# Editing a nanobody against a Eubacteriales transcriptional regulator

How can a binder cover a greasy patch while accommodating the charges around it? This site, on a transcriptional regulator from Eubacteriales, presents methionines, an isoleucine and a phenylalanine on helices, bordered by lysines, acidic residues and exposed loop backbone. The binder is a 125-residue nanobody (VHH), numbered sequentially rather than by an antibody scheme. All structures and outcomes here are computed, not measured, and real binding may differ.

Target sequence: MKEKLTGYLKMIGKNQGELAKILDIQENTLSFKINGKKDFKMSEMIAITKLIKTKLPNVTMDEIFFKQ

Starting design: DVQLVESGGGSVQAGGSLRLSCAASGKSISSFNMGWFRQAPGKEREGVAAGDAEENIFYYADSVKGRFTVSLDNAENTVYLQMNSLKPEDTALYYCAAEDKDSTRSDSWRNPDYWGQGTQVTVSS

This is the structural model for those sequences.
């Protein structure tokens, strides 16, 4: 998950700080979630997936969060 | 008072199809993020599909992708899970779940605000 999510963000030109602002959460909270120490909310996963699809329309939530 | 009621479960042979229904009351389904979950005996509950009911955009677990499809009927305030090409591994108790889009109570995709009672799906070989 961490590698996939981080990689997709780079491909669309976003970093974790920008994502944290989009999700309206603190960057350290986002870091916990990306590292698997805390779950994402359903709304956060949907928002991240929508964001990535703006430039990579074929990428799915499974590819971001649940595939290796 | 939001309630979710699943129906449409049953027994089928492998390769068969079923359609599950999740009838919502108390709020329009367009105000929810919706999910379908399942739990097989002795296993943890797992996500099957989740998405934004307003935009009718749903994401699927790899194990069901291409076989399961979520759809909506706003007039009936109901969400459906069409399950095709069923396998014995799909045998589980299936739950409909929802969170308000502005929810402050949910802290994990595993713990949405509202849950149905579950409907059993059994797939025999």
């Amino acid at each position: 998950m961490k590698e996939k999510l981080t990689g997709y963000l780079k491909m669309i030109g976003k970093n974790q700080g920008e994502l944290a602002k989009i999700l309206d959460i603190q960057e350290n909270t986002l870091s916990f979630k990306i590292n698997g120490k805390k779950d994402f909310k359903m709304s956060e996963m949907i928002a991240i997936t929508k964001l990535i699809k703006t430039k990579l329309p074929n990428v799915t939530m499974d590819e971001i969060f649940f595939k290796q | 008072d939001v309630q979710l009621v699943e129906s449409g479960g049953g027994s089928v042979q492998a390769g068969g199809s079923l359609r599950l229904s999740c009838a919502a009351s108390g709020k329009s389904i367009s105000s929810f993020n919706m999910g379908w979950f399942r739990q097989a005996p002795g296993k943890e509950r797992e996500g099957v599909a989740a998405g934004d009911a307003e935009e009718n955009i749903f994401y699927y677990a790899d194990s069901v992708k291409g076989r399961f499809t979520v759809s909506l009927d706003n007039a009936e305030n109901t969400v459906y899970l069409q399950m095709n090409s069923l396998k014995p591994e799909d045998t589980a108790l299936y739950y409909c779940a929802a969170e308000d889009k502005d929810s402050t109570r949910s802290d994990s995709w595993r713990n949405p605000d509202y849950w149905g009672q579950g409907t059993q799906v059994t797939v025999s070989s």

In the starting model, the binder's CDR3 loop lies over the target's Asp39, Met42, Met45 and Phe66. CDR1 reaches Met42 and Ile46, CDR2 meets the helical face around Lys50, and the framework approaches Asp62 and Lys67. Each trial edits the working design, meaning the best one so far, and is compared with it.

## Trial 1: W109R

Q: What happens when Trp109 in the binder's CDR3 becomes arginine?

A: The design ranks far worse. Trp109 rests against the target's Asp39, Met42, Met45 and Phe66 and forms a backbone-to-backbone hydrogen bond with Phe40. With arginine, no reliable complex is predicted, probably because a flexible, charged chain suits this mostly nonpolar surface poorly.

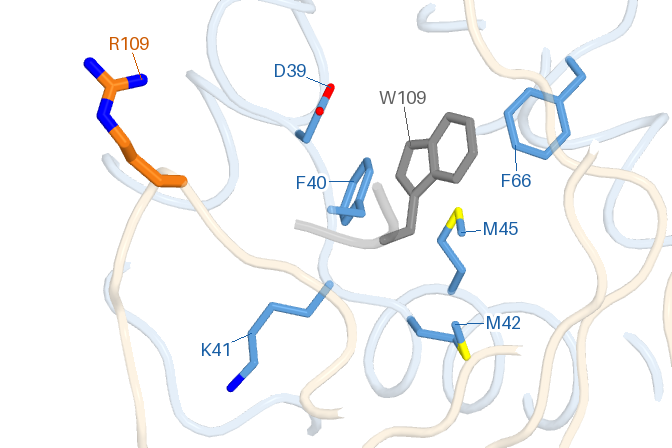
W109R is overlaid on the earlier pose near target Phe40, Met42, Met45 and Phe66, with the old side chain gray, the new one orange and target residues blue. In every panel, a dashed line is a polar contact in that particular model; the description keeps to bonds found in a majority of the models.

## Trial 2: Y59F and R110D

Q: How does phenylalanine at 59 in CDR2 fare alongside aspartate at 110 in CDR3?

A: The pair ranks worse, and the binder's placement becomes uncertain. Tyr59 had lain against the target's Thr49, Lys53 and Met61, while Arg110 formed a salt bridge with Asp39. One edit removes a hydroxyl and the other may repel Asp39, but their effects cannot be separated.

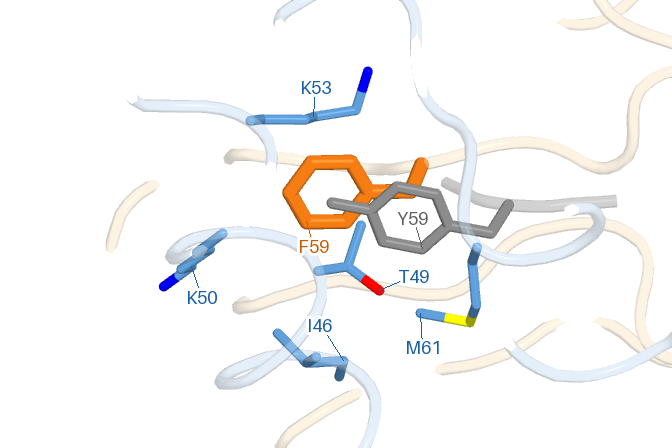
Y59F is shown with target Ile46, Thr49, Lys50, Lys53 and Met61.

## Trial 3: S108R

Q: What does arginine do in place of Ser108 in CDR3?

A: It ranks far worse. The small serine touches the target's Asp39 and hydrogen-bonds to it. Arginine could in principle pair with that acid, yet the prediction settles on no dependable arrangement, which suggests too little room for a long side chain.

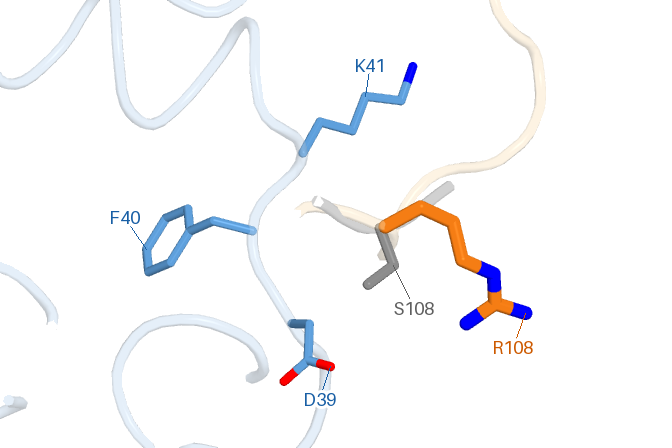
S108R is shown with target Asp39, Phe40 and Lys41.

## Trial 4: S108Y and R110Y

Q: What if CDR3 positions 108 and 110 both become tyrosine?

A: The result is a far worse ranking, with no trustworthy binding geometry. Both original residues make polar contacts with the target's Asp39. The rings may crowd this edge of the site, though neither edit can be blamed individually.

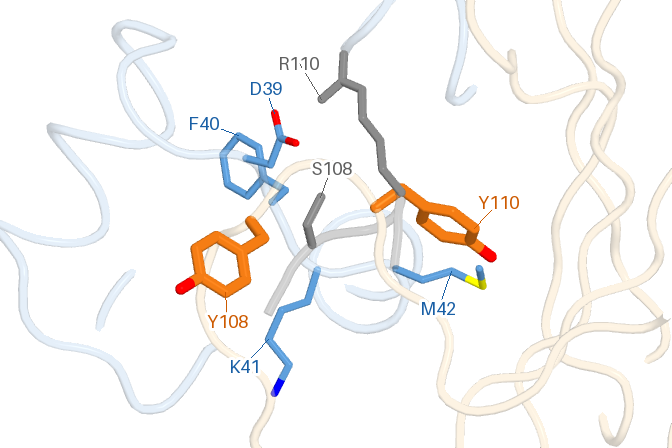
S108Y and R110Y are overlaid on the earlier pose near target Asp39, Phe40, Lys41 and Met42.

## Trial 5: W109Y

Q: How does tyrosine compare with tryptophan at CDR3 position 109?

A: Tyrosine ranks better, and W109Y enters the working design. It keeps the backbone hydrogen bond to the target's Phe40 and the packing against Asp39, Met42, Met45 and Phe66. The unchanged contacts do not explain the gain, although the smaller ring may fit more comfortably.

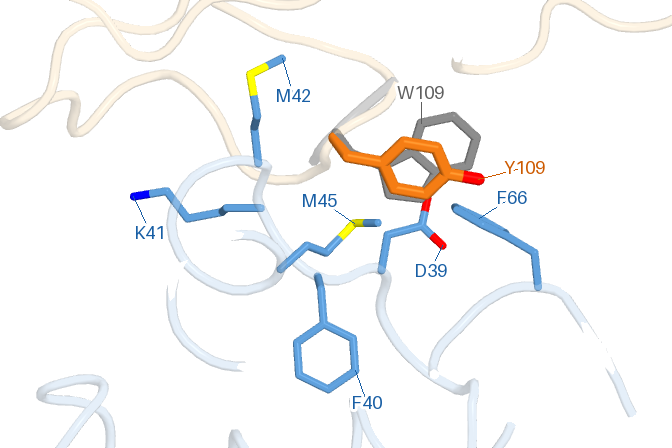
W109Y is shown with target Asp39, Phe40, Met42, Met45 and Phe66.

## Trial 6: A53V and R110N

Q: What follows from valine at 53 in CDR2 together with asparagine at 110 in CDR3?

A: This design ranks better, and both edits are carried forward. Neither new residue touches the target steadily. The salt bridge from 110 to the target's Asp39 disappears, as do Ser108's hydrogen bond and Tyr109's packing with that acid.

Meanwhile, binder Tyr109 reaches the target's Met61, and binder Glu99 gains a hydrogen bond to the Met42 backbone. These gains may reflect CDR3 settling differently, and they come despite binder Lys65 approaching the like-charged target Lys53. The credit belongs to the pair.

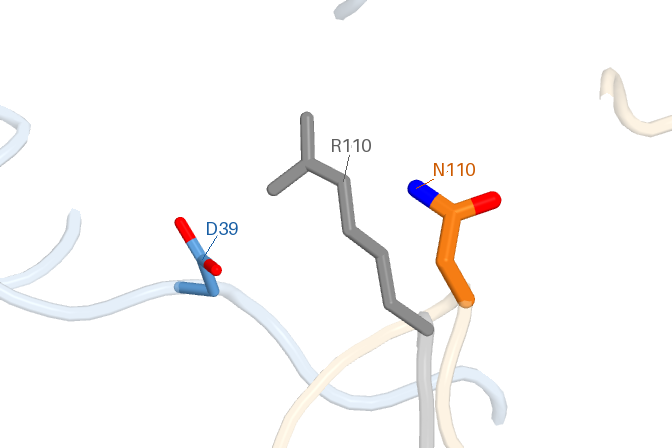
R110N is shown with target Asp39.

## Trial 7: Y109P

Q: What is the effect of proline at CDR3 position 109?

A: The variant ranks far worse and cannot be placed with confidence. Tyr109 covers the target's Met42, Met45, Met61 and Phe66 and bonds to the Phe40 backbone. Proline lacks both an aromatic ring and a backbone NH, and it constrains the loop, so it plausibly disrupts packing and hydrogen bonding together.

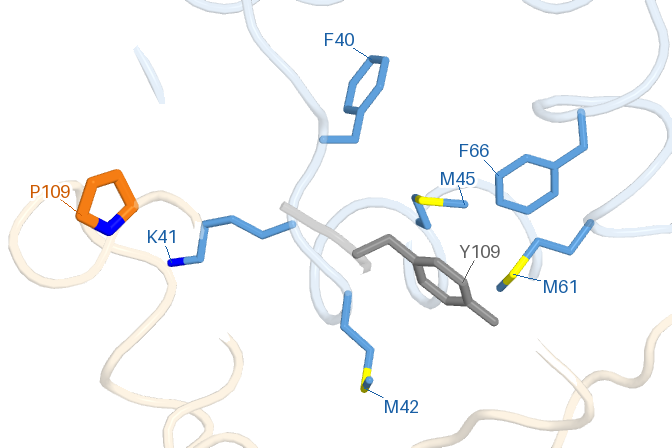
Y109P is overlaid on the earlier pose near target Phe40, Met42, Met45, Met61 and Phe66.

## Trial 8: S106T

Q: How does the design respond when Ser106 in CDR3 becomes threonine?

A: It ranks far worse. Either residue only grazes the target's Lys41, and binder Tyr109 loses contact with Met61. These small differences hardly explain so large a drop. Threonine's branched side chain may disturb the loop's shape.

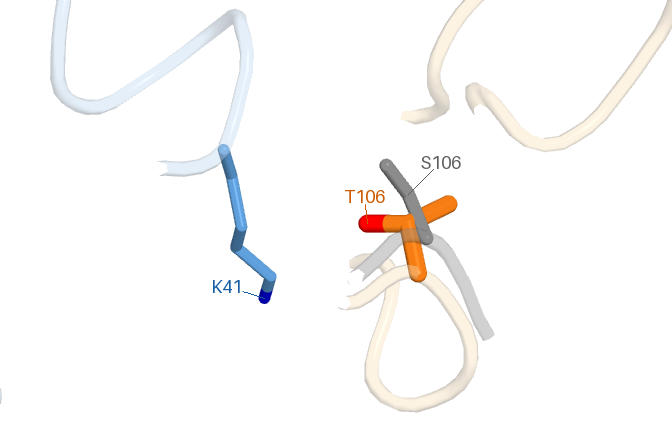
S106T is shown with target Lys41.

## Trial 9: D107Q

Q: What happens when glutamine replaces Asp107 in CDR3?

A: The edit ranks better and joins the working design. Aspartate skims the target's Asp39 and Lys41, whereas glutamine brushes only Lys41. Removing a negative charge near Asp39 may ease repulsion. The gain comes even though binder Ser103 loses a backbone hydrogen bond to Lys41 and Tyr109 leaves Met61.

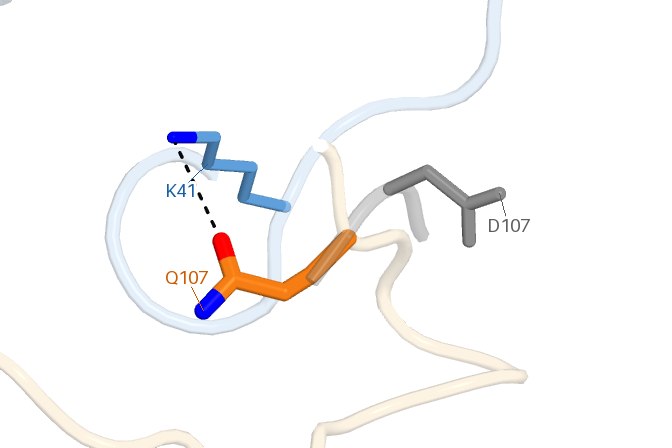
D107Q is shown with target Lys41.

## Trial 10: Y59H

Q: How does histidine fare in place of Tyr59 in CDR2?

A: Histidine ranks far worse. Tyr59 now spans the target's Ile46, Thr49, Lys50, Lys53 and Met61. Histidine gives up Ile46 and Lys50, and binder Asp62 loses its packing against Thr60. The smaller, more polar ring seems to cover this helical face less well.

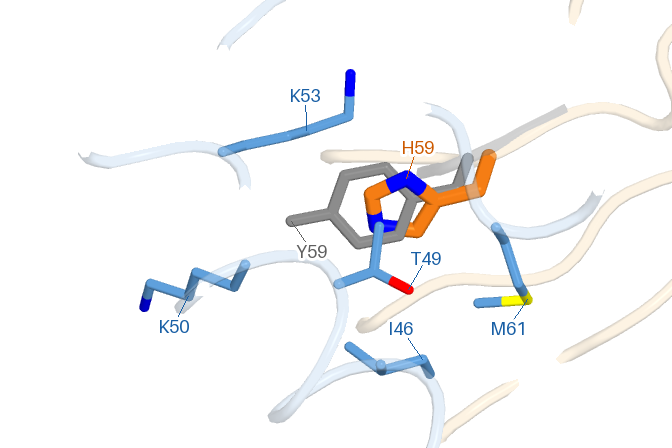
Y59H is shown with target Ile46, Thr49, Lys50, Lys53 and Met61.

## Trial 11: Y109F

Q: What if Tyr109 in CDR3 loses its hydroxyl and becomes phenylalanine?

A: The design ranks worse. Phenylalanine keeps the bond to the target's Phe40 backbone and the packing on Met42, Met45 and Phe66, and it adds Met61. Binder Ser103 regains its bond to Lys41, while binder Ala50 leaves Met42. The hydroxyl appears useful, but no modelled contact shows why.

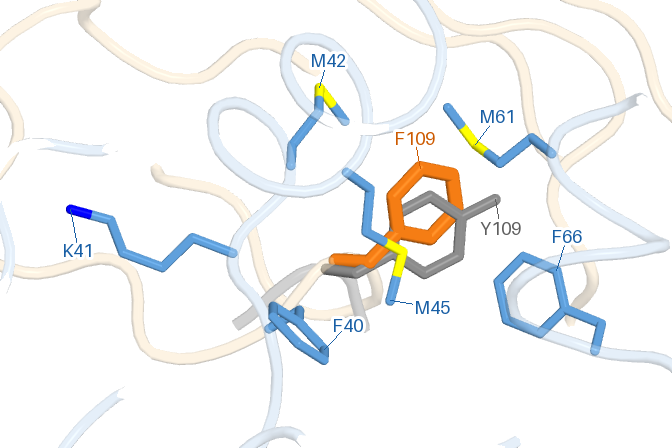
Y109F is shown with target Phe40, Met42, Met45, Met61 and Phe66.

## Trial 12: Q107D and Y109W

Q: What comes of restoring the original aspartate at 107 and tryptophan at 109 in CDR3?

A: Together they rank far worse. Both residues approach the target's Asp39, and binder Ser108 and Ser103 recover their hydrogen bonds to Asp39 and Lys41. However, binder residues 109, Ala50 and Glu99 all stop packing on Met42, and Glu99 also loses packing on Ser43. Covering Met42 may matter more than those peripheral bonds, though the edits' shares are unresolved.

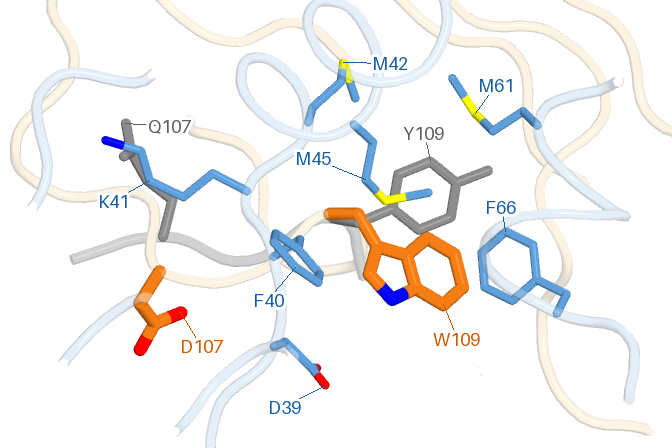
Q107D and Y109W are shown with target Asp39, Phe40, Lys41, Met42, Met45, Met61 and Phe66.

## Trial 13: Y109N

Q: How does asparagine do at CDR3 position 109?

A: It ranks far worse, leaving the complex poorly defined. Its backbone could still bond to the target's Phe40, but a short polar amide probably cannot replace a ring against Met42, Met45 and Phe66. Like arginine and proline here, it points to a need for an aromatic side chain.

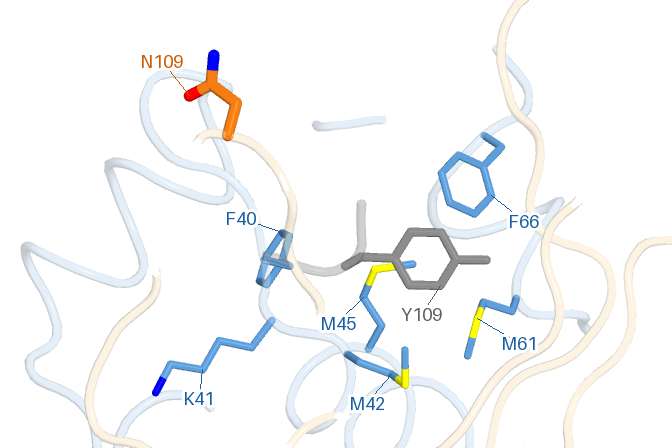
Y109N is overlaid on the earlier pose near target Phe40, Met42, Met45, Met61 and Phe66.

## Trial 14: D100R and N110R

Q: What do arginines at CDR3 positions 100 and 110 do?

A: The combination ranks far worse. Position 100 makes no lasting target contact before or after. Arg110 restores the salt bridge to the target's Asp39, and Ser108 and Tyr109 regain their contacts with that acid. Yet binder Ala50 loses Met42, and Tyr59 loses Ile46 and Lys50. The binder may be leaning toward Asp39 at the expense of helix packing, but either edit could be responsible.

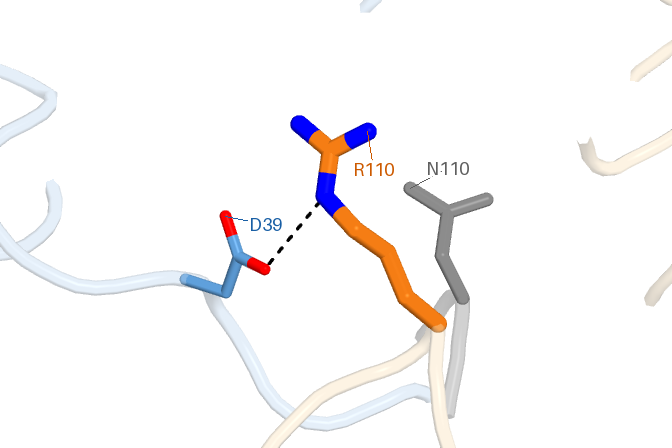
N110R is shown with target Asp39.

## Trial 15: G51R

Q: What happens when Gly51 in CDR2 becomes arginine?

A: A far worse ranking follows, with no convincing placement of the binder. Glycine makes only a glancing contact with the target's Ile46. A long, charged side chain may crowd the interface or distort the binder's own structure at the base of this loop.

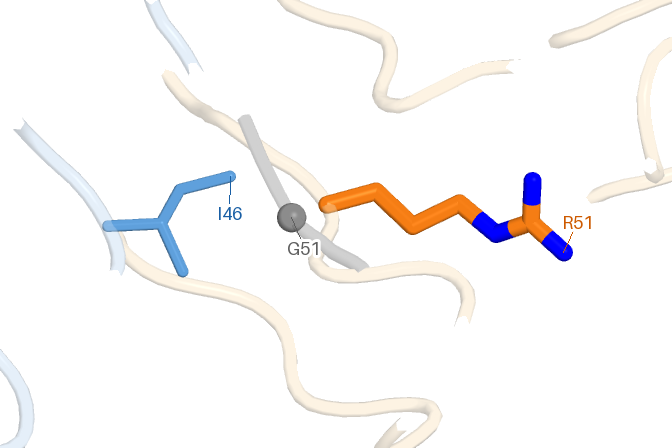
G51R is shown with target Ile46.

## Trial 16: N33M and P112I

Q: How does methionine at 33 in CDR1 fare with isoleucine at 112 in CDR3?

A: This pair ranks far worse, and the docking becomes unreliable. Asn33 had fitted against the target's Met42, Ser43 and Ile46, and Pro112 against Met42. Greasier residues might seem suited to that surface, but their bulk or the loss of proline's rigidity may spoil the fit. Neither edit is tested alone.

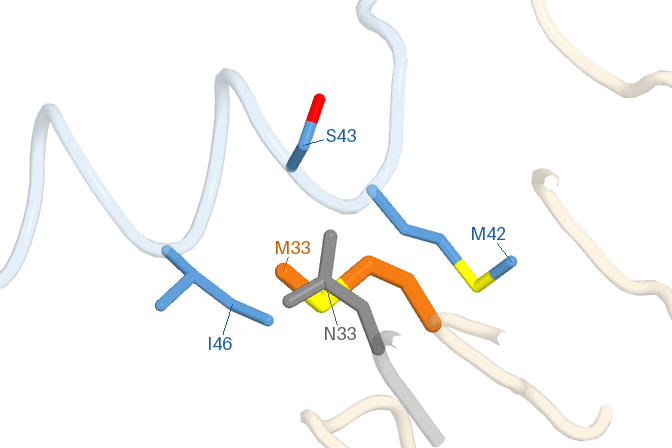
N33M is shown with target Met42, Ser43 and Ile46.

## Trial 17: D52I

Q: What is the result of exchanging Asp52 in CDR2 for isoleucine?

A: The design ranks far worse. Isoleucine sits against the target's Ile46, which aspartate hardly reaches. Elsewhere, binder Glu99 loses packing on Met42, and binder Asp62 moves away from Thr60 and the like-charged Glu63. The new contact may shift the binder, and the edit also removes an acid that paired with the target's Lys50 in the starting model.

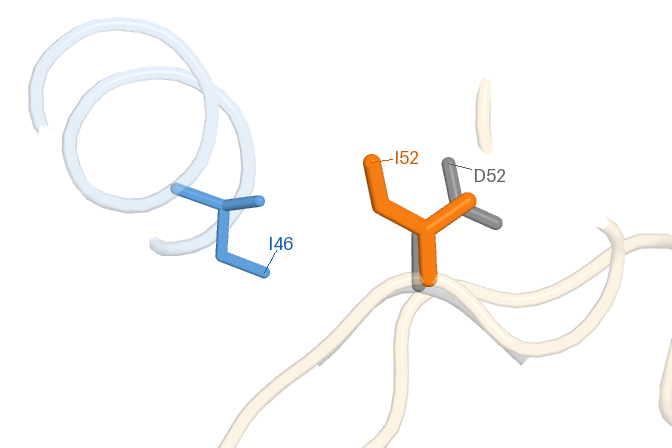
D52I is shown with target Ile46.

## Trial 18: E99F

Q: How does phenylalanine compare with Glu99 in CDR3?

A: Phenylalanine ranks far worse. Glutamate packs against the target's Met42 and Ser43 and hydrogen-bonds to their backbone and to the Ser43 side chain. Phenylalanine keeps only the Met42 packing. Binder Asn33, Phe37 and Tyr59 also lose contact with Ser43, Met42 and Lys50, respectively. This spot probably needs a hydrogen-bond acceptor, which the ring cannot supply.

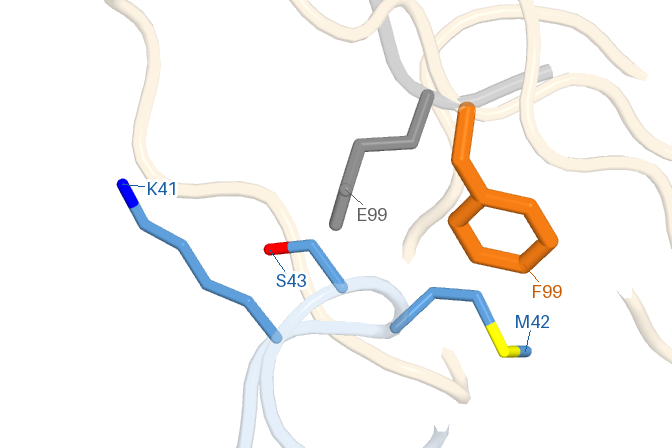
E99F is shown with target Lys41, Met42 and Ser43.

## The final design

The overall best is the design from trial 9, carrying A53V, D107Q, W109Y and R110N. It ranks far better than the start, and its interface is predicted with confidence.

Final sequence: DVQLVESGGGSVQAGGSLRLSCAASGKSISSFNMGWFRQAPGKEREGVAAGDVEENIFYYADSVKGRFTVSLDNAENTVYLQMNSLKPEDTALYYCAAEDKDSTRSQSYNNPDYWGQGTQVTVSS

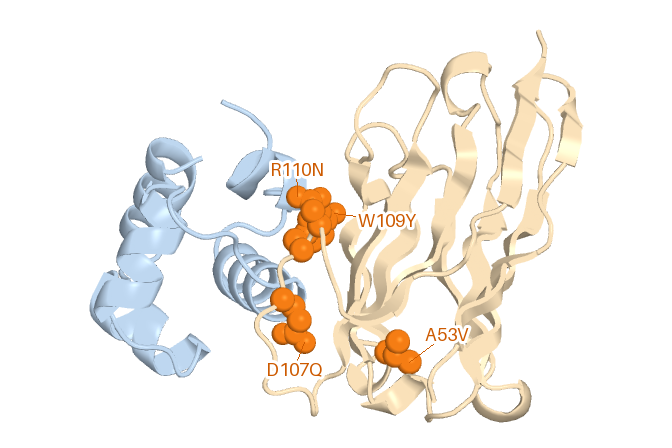
The whole final complex is shown with the target pale blue, the binder pale orange and the side chains that differ from the start as orange spheres.

## What this target wants from a binder

The predictions favor close coverage of the target's Met42, supplied by binder Asn33, Phe37, Ala50, Glu99, Tyr109 and Pro112. Position 109 does best with an aromatic ring over Met42, Met45 and Phe66 and a backbone able to bond with Phe40, and tyrosine leads the residues tried. Position 99 favors an acceptor such as glutamate for Met42 and Ser43, while 59 favors tyrosine's broad coverage around Ile46 and Lys50.

At the rim, binder Glu55 pairs with the target's Lys50 and binder Asp62 with Lys67, although neither is tested by an edit. Beside Asp39, the predictions favor a small serine at 108 and a neutral glutamine at 107, and a salt bridge from 110 appears dispensable.

They argue against nonaromatic residues at 109, bulk at 51 or 108, threonine at 106, and the hydrophobic replacements tried at 52 and 99. Above all, they discourage gaining contacts at the edge while giving up the fit around Met42.